Researcher: Which surface of the target, a Streptomyces cupin, does this antibody Fv cover?

The target sequence is MDAKPVNLTEALASFDDVYSPRIVARMNDYDVRIAHTAGEHVWHVHEDTDEFFLVLDGRFDVALRAADGTESTVELHKGDTFVVPKGVEHKPSSPGGSILMFEPSGTKSTGDRHDGDIPDHVDSTTGHALS

The starting Fv is VH: EVQLVQSGAEVKKPGESLKISCKGSGYSSNGGWLGWVRQMPGKGLEWMGIITIDVNIKRYSPSFQGQVTISADKSITTAYLQWSSLKASDTAMYYCARARGGFLHYYAHWGQGTLVTVSS VL: DIVMTQTPLSSPVTLGQPASISCRSSQSLLDALGITDLYWLQQRPGQPPRLLIYEVSNRLSGVPDRFSGSGAGTDFTLKISRVEAEDVGVYYCMQGYEEPPTFGGGTKVEIK

Predicted structure:
């Protein structure tokens, strides 16, 4: 396979779907994914994997749930990075923006488990090719 | 492929309400940002605000916050711009535009415009 | 809000001659990721705006190569190397660096 650079601005402009990650690169057994963000995601957890976020545009909030049920929120702005450790329940939300994610290939966007119904605007996927 | 079709020209009196529309086609209906831009007669462009059709997240320019209401009906891929009480100063051309790559970027697709004339 | 200032307000040009349009932002448009969020739009008479250039210098598909953008930081330029009749209209710069996005006041390009 001939690897070519992927320009993230152009890649983000190539699709509109919210919370529907596109795979822009693979490194070892990890995906580099990008997504548009707007509105609420779903509470979910990845039992065995960390999840890395980089905010490419706008704002991205990550609600975290402690073992005792206490919730807190991390507010991320363009250029910020954050890692949700494995086993930590979290719910992303955004007033509008885009993110880059780094996580193992095959990781489902809605986690190994999730609370309640998946919102219509959230794509439960292991990632899509750029189209 | 991508088309934004706006509702027709309006002639209104001060104090009347109005809702104009922008219907999108030729792209994914799951997301994307449809924005509204005002152009007063003989003047430049003014960003009014924007909405994601799918999740109904809205952003307003501070200059237009509280002056208009932006809404959407995702079942028909349509965004709306609405006034509860028009003023003569609302006379302008109103464009919808589709942002890509985030709501600040890539306003590559524009509707044909809706001329709103408000006079007594 | 970021103020975008364009000069000149009007640029009458003989067919086939160059035109140069300046845009200045009230602050740097270079973002945390090294991208400069500056756009150029064209509005022909009686038509909606049309995006010509994104990120300072990148032409959209279908935009003639006689259009070129340049600049950095706060100072940007759109050039038309040889003005054609179809280039008549008003040109706007736009920043996408922070909300609300804002436009320059416009530069009218006209023949004569």
């Amino acid at each position: 396979m001939d690897a070519k650079p992927v320009n993230l601005t152009e890649a983000l402009a190539s699709f509109d779907d919210v919370y529907s990650p596109r795979i822009v690169a693979r490194m070892n057994d990890y995906d580099v994914r990008i997504a548009h963000t707007a509105g609420e995601h779903v509470w979910h957890v990845h039992e065995d994997t960390d999840e890395f976020f980089l905010v490419l545009d706008g704002r991205f909030d990550v609600a975290l749930r402690a073992a005792d049920g206490t919730e807190s929120t991390v507010e991320l702005h363009k250029g910020d990075t954050f890692v949700v450790p494995k086993g930590v329940e979290h719910k992303p939300s955004s007033p509008g923006g885009s993110i880059l994610m780094f996580e193992p290939s095959g990781t489902k966007s809605t986690g190994d488990r999730h609370d309640g119904d998946i919102p219509d605007h959230v794509d439960s996927t292991t990632g899509h090719a750029l189209s | 492929e991508v088309q934004l079709v706006q509702s027709g020209a309006e002639v209104k009196k001060p104090g009347e309400s109005l809702k104009i529309s922008c219907k999108g086609s030729g792209y994914s209906s799951n997301g994307g940002w449809l924005g509204w831009v005002r152009q007063m007669p003989g003047k430049g462009l003014e960003w009014m605000g924007i909405i994601t059709i799918d999740v109904n997240i809205k952003r307003y320019s501070p200059s237009f916050q509280g002056q208009v209401t932006i809404s959407a009906d995702k079942s028909i891929t349509t965004a709306y711009l609405q006034w509860s009480s028009l003023k003569a100063s609302d006379t302008a051309m109103y464009y919808c535009a589709r942002a890509r790559g985030g709501f600040l970027h890539y306003y590559a697709h524009w509707g044909q415009g809706t001329l709103v004339t408000v006079s007594s | 809000d970021i103020v975008m200032t364009q000069t000149p307000l009007s640029s009458p040009v003989t067919l086939g001659q160059p035109a140069s349009i300046s845009c200045r932002s009230s602050q740097s448009l270079l973002d945390a990721l090294g991208i400069t969020d500056l756009y150029w739009l064209q509005q022909r008479p009686g038509q909606p705006p049309r995006l010509l250039i994104y990120e300072v210098s990148n032409r959209l598909s279908g935009v003639p190569d006689r259009f070129s953008g340049s600049g950095a930081g706060t100072d940007f330029t759109l050039k038309i190397s040889r003005v054609e009749a179809e280039d008549v209209g008003v040109y706007y710069c736009m920043q996408g660096y922070e909300e609300p996005p804002t436009f320059g006041g416009g530069t009218k390009v006209e023949i004569k």

Modeller: It covers a helix bearing T9 to A13, the following loop with acidic D16 and D17, strand residues including L56 and D57, and loops around A38, K78, P95 and H121. Numbering is sequential along each chain, without an antibody numbering scheme. Every structure and binding outcome here is computed rather than measured.

Researcher: True or false: heavy-chain R100K is predicted to outperform our template, the starting design.

Modeller: False, it is predicted to underperform, so the template stays. In CDR-H3, R100 forms a salt bridge with target D16 and hydrogen bonds to the backbone of A13 and S14. Lysine keeps the charge but may not reproduce that network. The mutant has no reliable pose to confirm this.

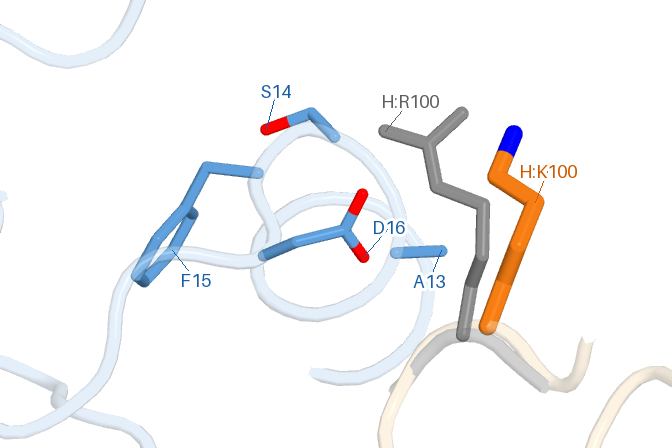
Heavy-chain R100K beside target A13 to D16, with the old side chain gray, the new one orange and target residues blue. Only one of the repeated predictions is pictured each time, with dashes for its possible hydrogen bonds; the description keeps to bonds found in a majority of the models.

Researcher: Is heavy-chain G101L likely to strengthen binding?

Modeller: No, it is predicted to weaken it. This CDR-H3 glycine grazes target L12, A13, H36 and D57. A leucine may not fit there, although the mutant's placement is too uncertain to show a clash.

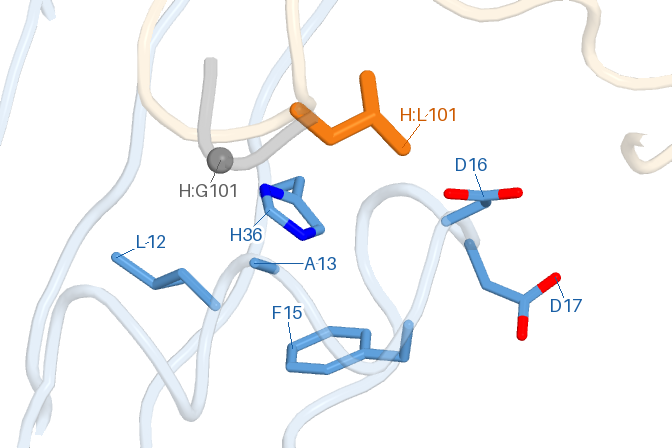
Heavy-chain G101L with target L12, A13, D16 and H36.

Researcher: Does heavy-chain F103L help or hurt?

Modeller: It helps greatly in the prediction, and this mutant becomes the template. The CDR-H3 phenylalanine rests on target G96, whereas leucine lies against L12 and A13, suggesting that a smaller aliphatic group suits the helix's nonpolar face.

Other contacts shift too. Heavy-chain R59 gains a hydrogen bond to the target P95 backbone, and heavy-chain I57 leaves target G39. Heavy-chain R100 trades its hydrogen bonds to target A13 and S14 for a salt bridge with E10.

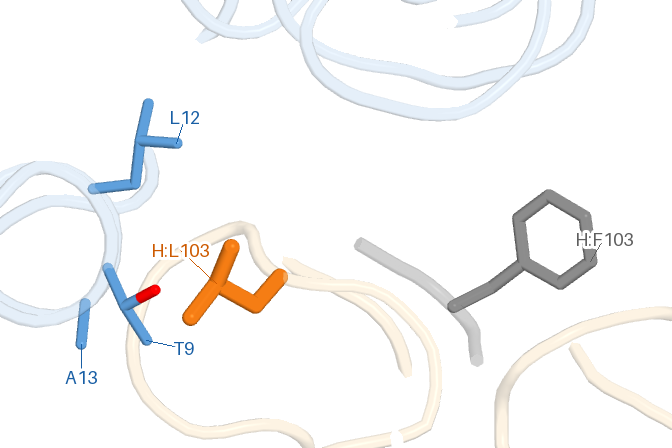
Heavy-chain F103L with target T9, L12 and A13, the old binder overlaid on the new pose.

Researcher: Might heavy-chain I57L/light-chain L33F be expected to bind more poorly?

Modeller: Yes, poorer binding is expected. In CDR-H2, leucine keeps isoleucine's contact with target P95 but loses A38. In CDR-L1, phenylalanine adds target L54 to the existing L56, K78 and G79. Meanwhile, heavy-chain L103 loses target L12 and A13, and heavy-chain R100 loses its bridge to E10. Those losses may outweigh the gain, but neither mutation can be blamed alone.

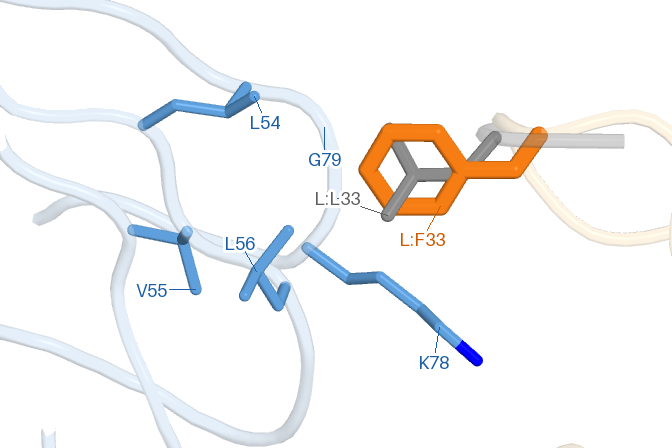
Light-chain L33F with target L54, L56, K78 and G79.

Researcher: True or false: heavy-chain I57W would beat the template.

Modeller: False, its predicted binding is far worse. Isoleucine sits against target A38 and P95, while the mutant has no dependable pose. The indole may simply be too large for the space beside these loops.

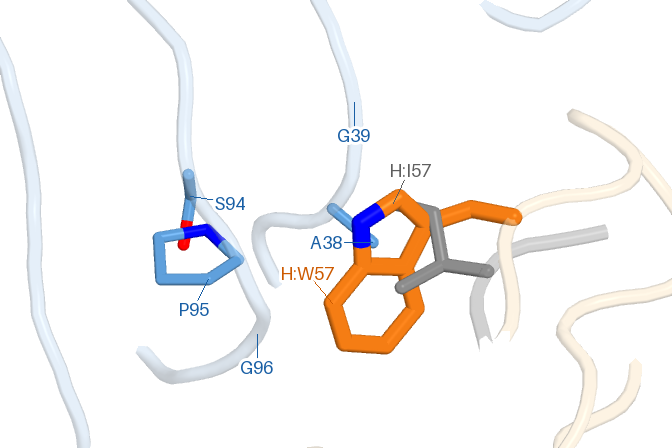
Heavy-chain I57W with target A38, G39 and S94 to G96.

Researcher: Is heavy-chain T52I/D54A likely to strengthen binding?

Modeller: Yes, stronger binding is predicted, and both CDR-H2 mutations enter the template. T52 has no consistent contact, whereas isoleucine reaches target A38. Position 54 only brushes target H121 before and after, and heavy-chain V55 gains contact with G39. Added nonpolar packing could explain the gain, as could shedding a negative charge against an acidic target, but the pair does not separate these effects.

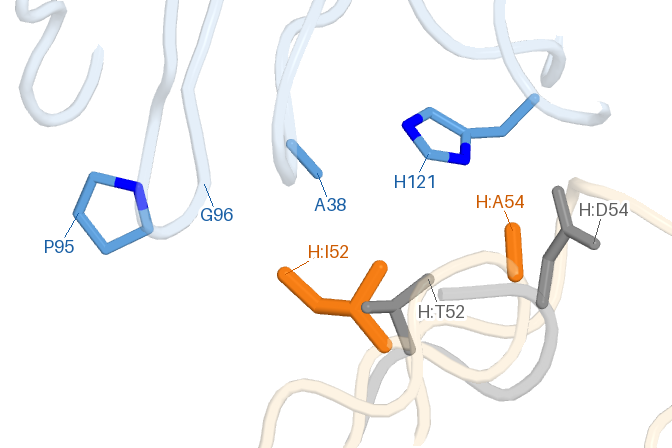
Heavy-chain T52I/D54A with target A38, P95, G96 and H121.

Researcher: Does heavy-chain L103W/light-chain D31N help or hurt?

Modeller: It hurts predicted binding severely. Tryptophan keeps leucine's contacts with target T9 and L12, loses A13, reaches L56 and D57, and hydrogen bonds to the T9 backbone. In CDR-L1, asparagine still touches target K78 but cannot form aspartate's salt bridge, and light-chain L33 loses that lysine. The cost could come from the missing charge, the added bulk or both. Extra contacts alone do not make a better design.

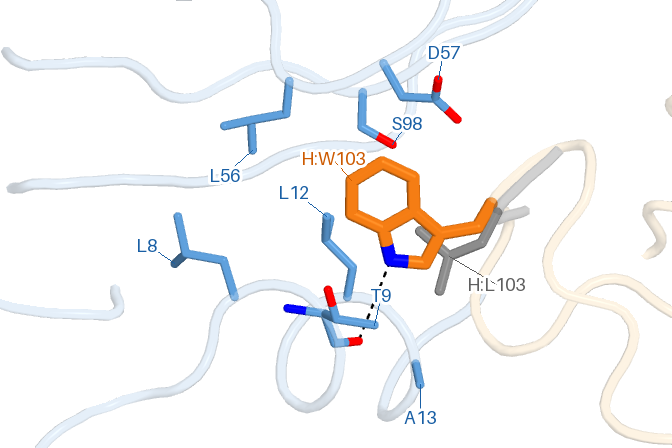
Heavy-chain L103W with target T9, L12, A13, L56 and D57.

Researcher: Might heavy-chain W33R be expected to bind more poorly?

Modeller: Yes, far poorer binding is expected. This CDR-H1 tryptophan covers target V18, A38 and G96. Arginine gives up that packing for a hydrogen bond to the D16 backbone, probably a poor exchange for a broad ring on a largely nonpolar patch.

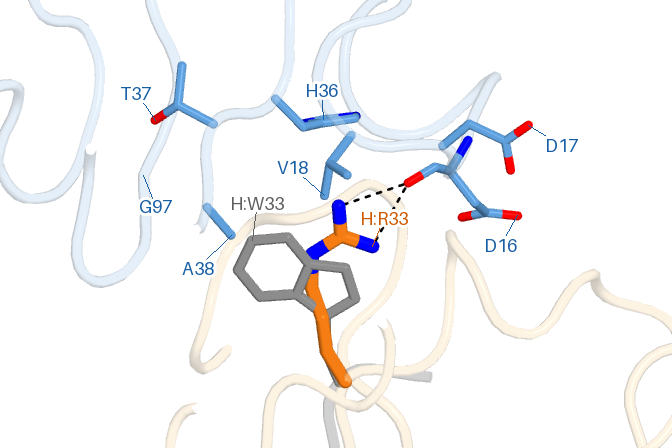
Heavy-chain W33R with target D16, V18, H36 and A38.

Researcher: True or false: heavy-chain W33M/light-chain D37Q would outperform the template.

Modeller: False, it is predicted to fall far short. The pair removes both the ring over target V18, A38 and G96 and a CDR-L1 salt bridge to target K78. Either loss could matter, and without a trustworthy pose the new contacts are unknown.

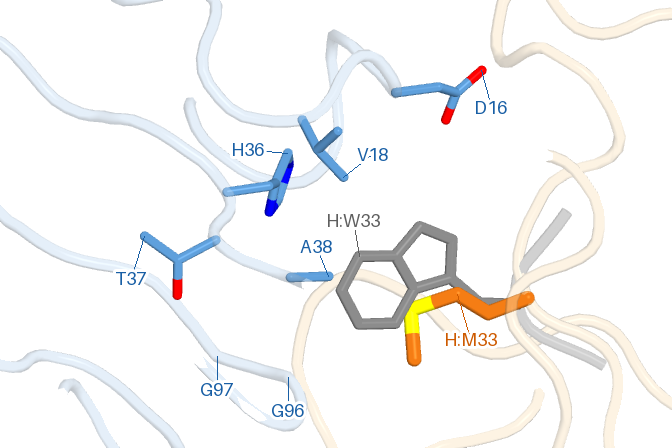
Heavy-chain W33M overlaid on the template's pose, with target V18, H36, A38 and G96.

Researcher: Is heavy-chain G101E/light-chain Y54H likely to strengthen binding?

Modeller: No, it is predicted to weaken it sharply. Where glycine only skims the target, glutamate presses against D16 and H36, with a backbone hydrogen bond to H36. That brings two negative charges together, and heavy-chain L103 loses target L12 and A13. In the light-chain framework, histidine loses tyrosine's faint contact with target T9 and E10. Repulsion and crowding at 101 are plausible, and crowding would also fit G101L, but Y54H may contribute.

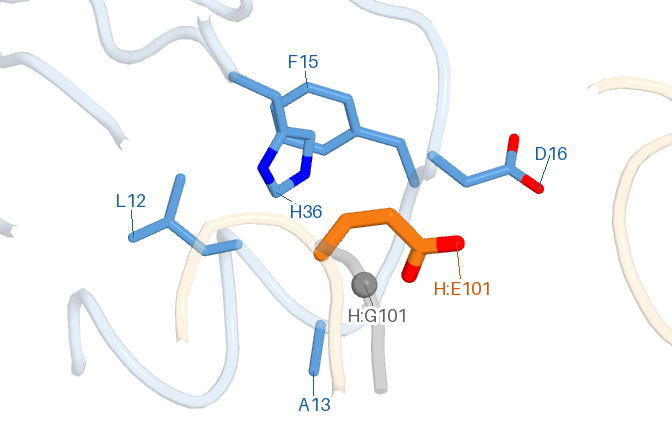
Heavy-chain G101E with target L12, A13, D16 and H36.

Researcher: Does heavy-chain S28Y/light-chain E55N help or hurt?

Modeller: Neither, by prediction, so the template stays. In CDR-H1, serine's hydrogen bond to target D17 gives way to tyrosine's bond to the S14 backbone and packing against F15 and D16. In CDR-L2, position 55 hardly reaches target T9 either way. Both mutations may be tolerated, or their effects may cancel.

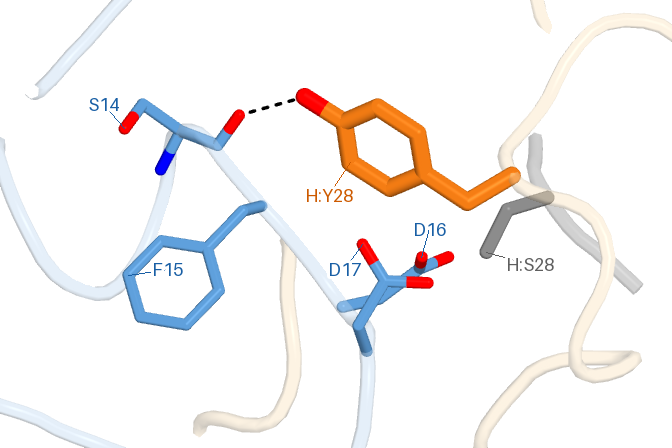
Heavy-chain S28Y with target S14 to D17.

Researcher: Might heavy-chain S28K be expected to bind more poorly?

Modeller: No, predicted binding is similar, and serine is retained. Lysine loses the hydrogen bond to target D17 and only grazes it, while heavy-chain G101 gains a backbone hydrogen bond to target D16. A positive charge near an acidic loop does not automatically make a salt bridge.

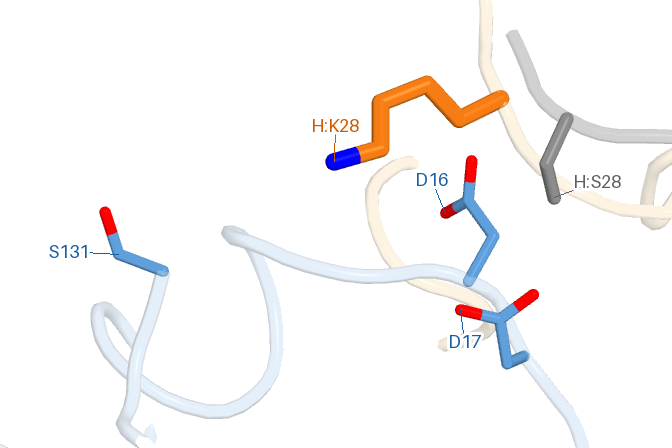
Heavy-chain S28K with target D16, D17 and S131.

Researcher: True or false: heavy-chain R100A would outperform the template.

Modeller: True, it is predicted to bind better, and it becomes the template. By now, arginine lacks the polar contacts it has in the starting design and merely rests on target A13, as alanine also does. The contacts therefore do not explain the gain, though a short side chain may be less costly to hold in place. R100K belongs to a different setting, where arginine still has a network to lose.

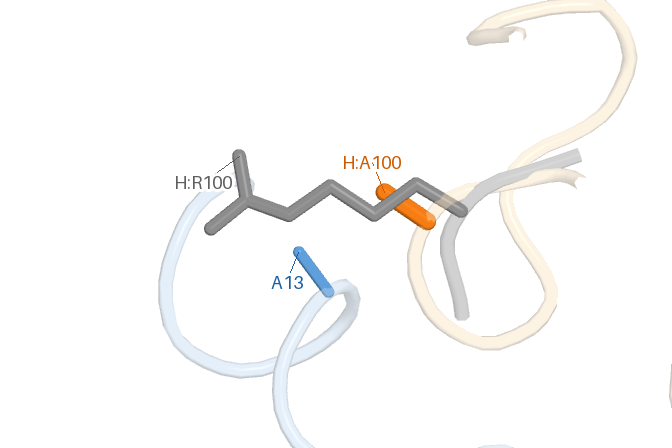
Heavy-chain R100A with target A13.

Researcher: Is heavy-chain W33E likely to strengthen binding?

Modeller: No, much weaker binding is predicted. In this template, tryptophan lies against target H36 and G96 and hydrogen bonds to the D16 backbone. Glutamate makes no lasting contact, presumably because it offers neither the broad ring nor its hydrogen bond donor.

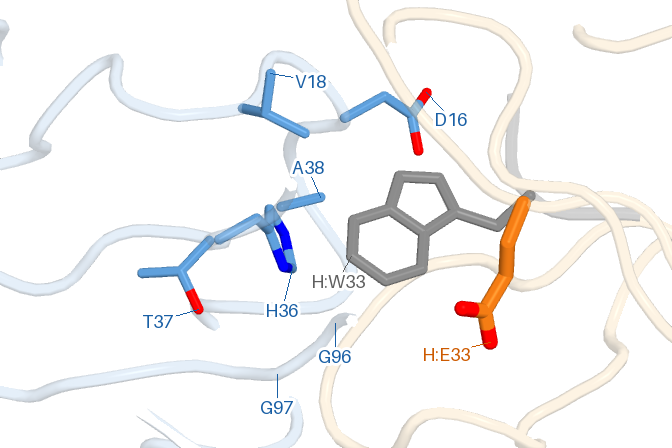
Heavy-chain W33E with target D16, V18, H36 and G96.

Researcher: Which design ranks best overall?

Modeller: The one carrying heavy-chain T52I/D54A/R100A/F103L, with the light chain unchanged. Its predicted binding is far better than the starting design's, and its interface is modelled with confidence.

Its sequence is VH: EVQLVQSGAEVKKPGESLKISCKGSGYSSNGGWLGWVRQMPGKGLEWMGIIIIAVNIKRYSPSFQGQVTISADKSITTAYLQWSSLKASDTAMYYCARAAGGLLHYYAHWGQGTLVTVSS VL: DIVMTQTPLSSPVTLGQPASISCRSSQSLLDALGITDLYWLQQRPGQPPRLLIYEVSNRLSGVPDRFSGSGAGTDFTLKISRVEAEDVGVYYCMQGYEEPPTFGGGTKVEIK

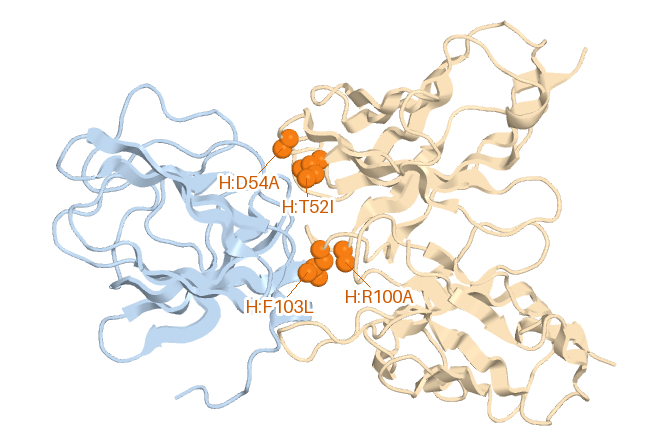
The whole final complex, with the target pale blue, the binder pale orange and side chains that differ from the start as orange spheres.

Researcher: What does this target want from a binder?

Modeller: On the heavy chain, the predictions favor tryptophan at 33 against target H36 and G96, and leucine at 103 against the helix at T9, L12 and A13. They favor small residues nearby: glycine at 101, and alanine at 100 once arginine's polar contacts are gone. Branched nonpolar heavy-chain I52, V55 and I57 cover the target's A38 and P95 loops, although the benefit of I52 is seen only together with A54.

Charges appear best placed where they have partners, with heavy-chain R98 at target D16, and light-chain D31 and D37 at target K78, beside the packing of light-chain L33. Heavy-chain 28 seems tolerant. The predictions argue against replacing heavy-chain W33 or enlarging heavy-chain 57 or 101. On the less direct evidence of paired mutations, they also disfavor placing an acid beside target D16 or neutralizing the partners of target K78.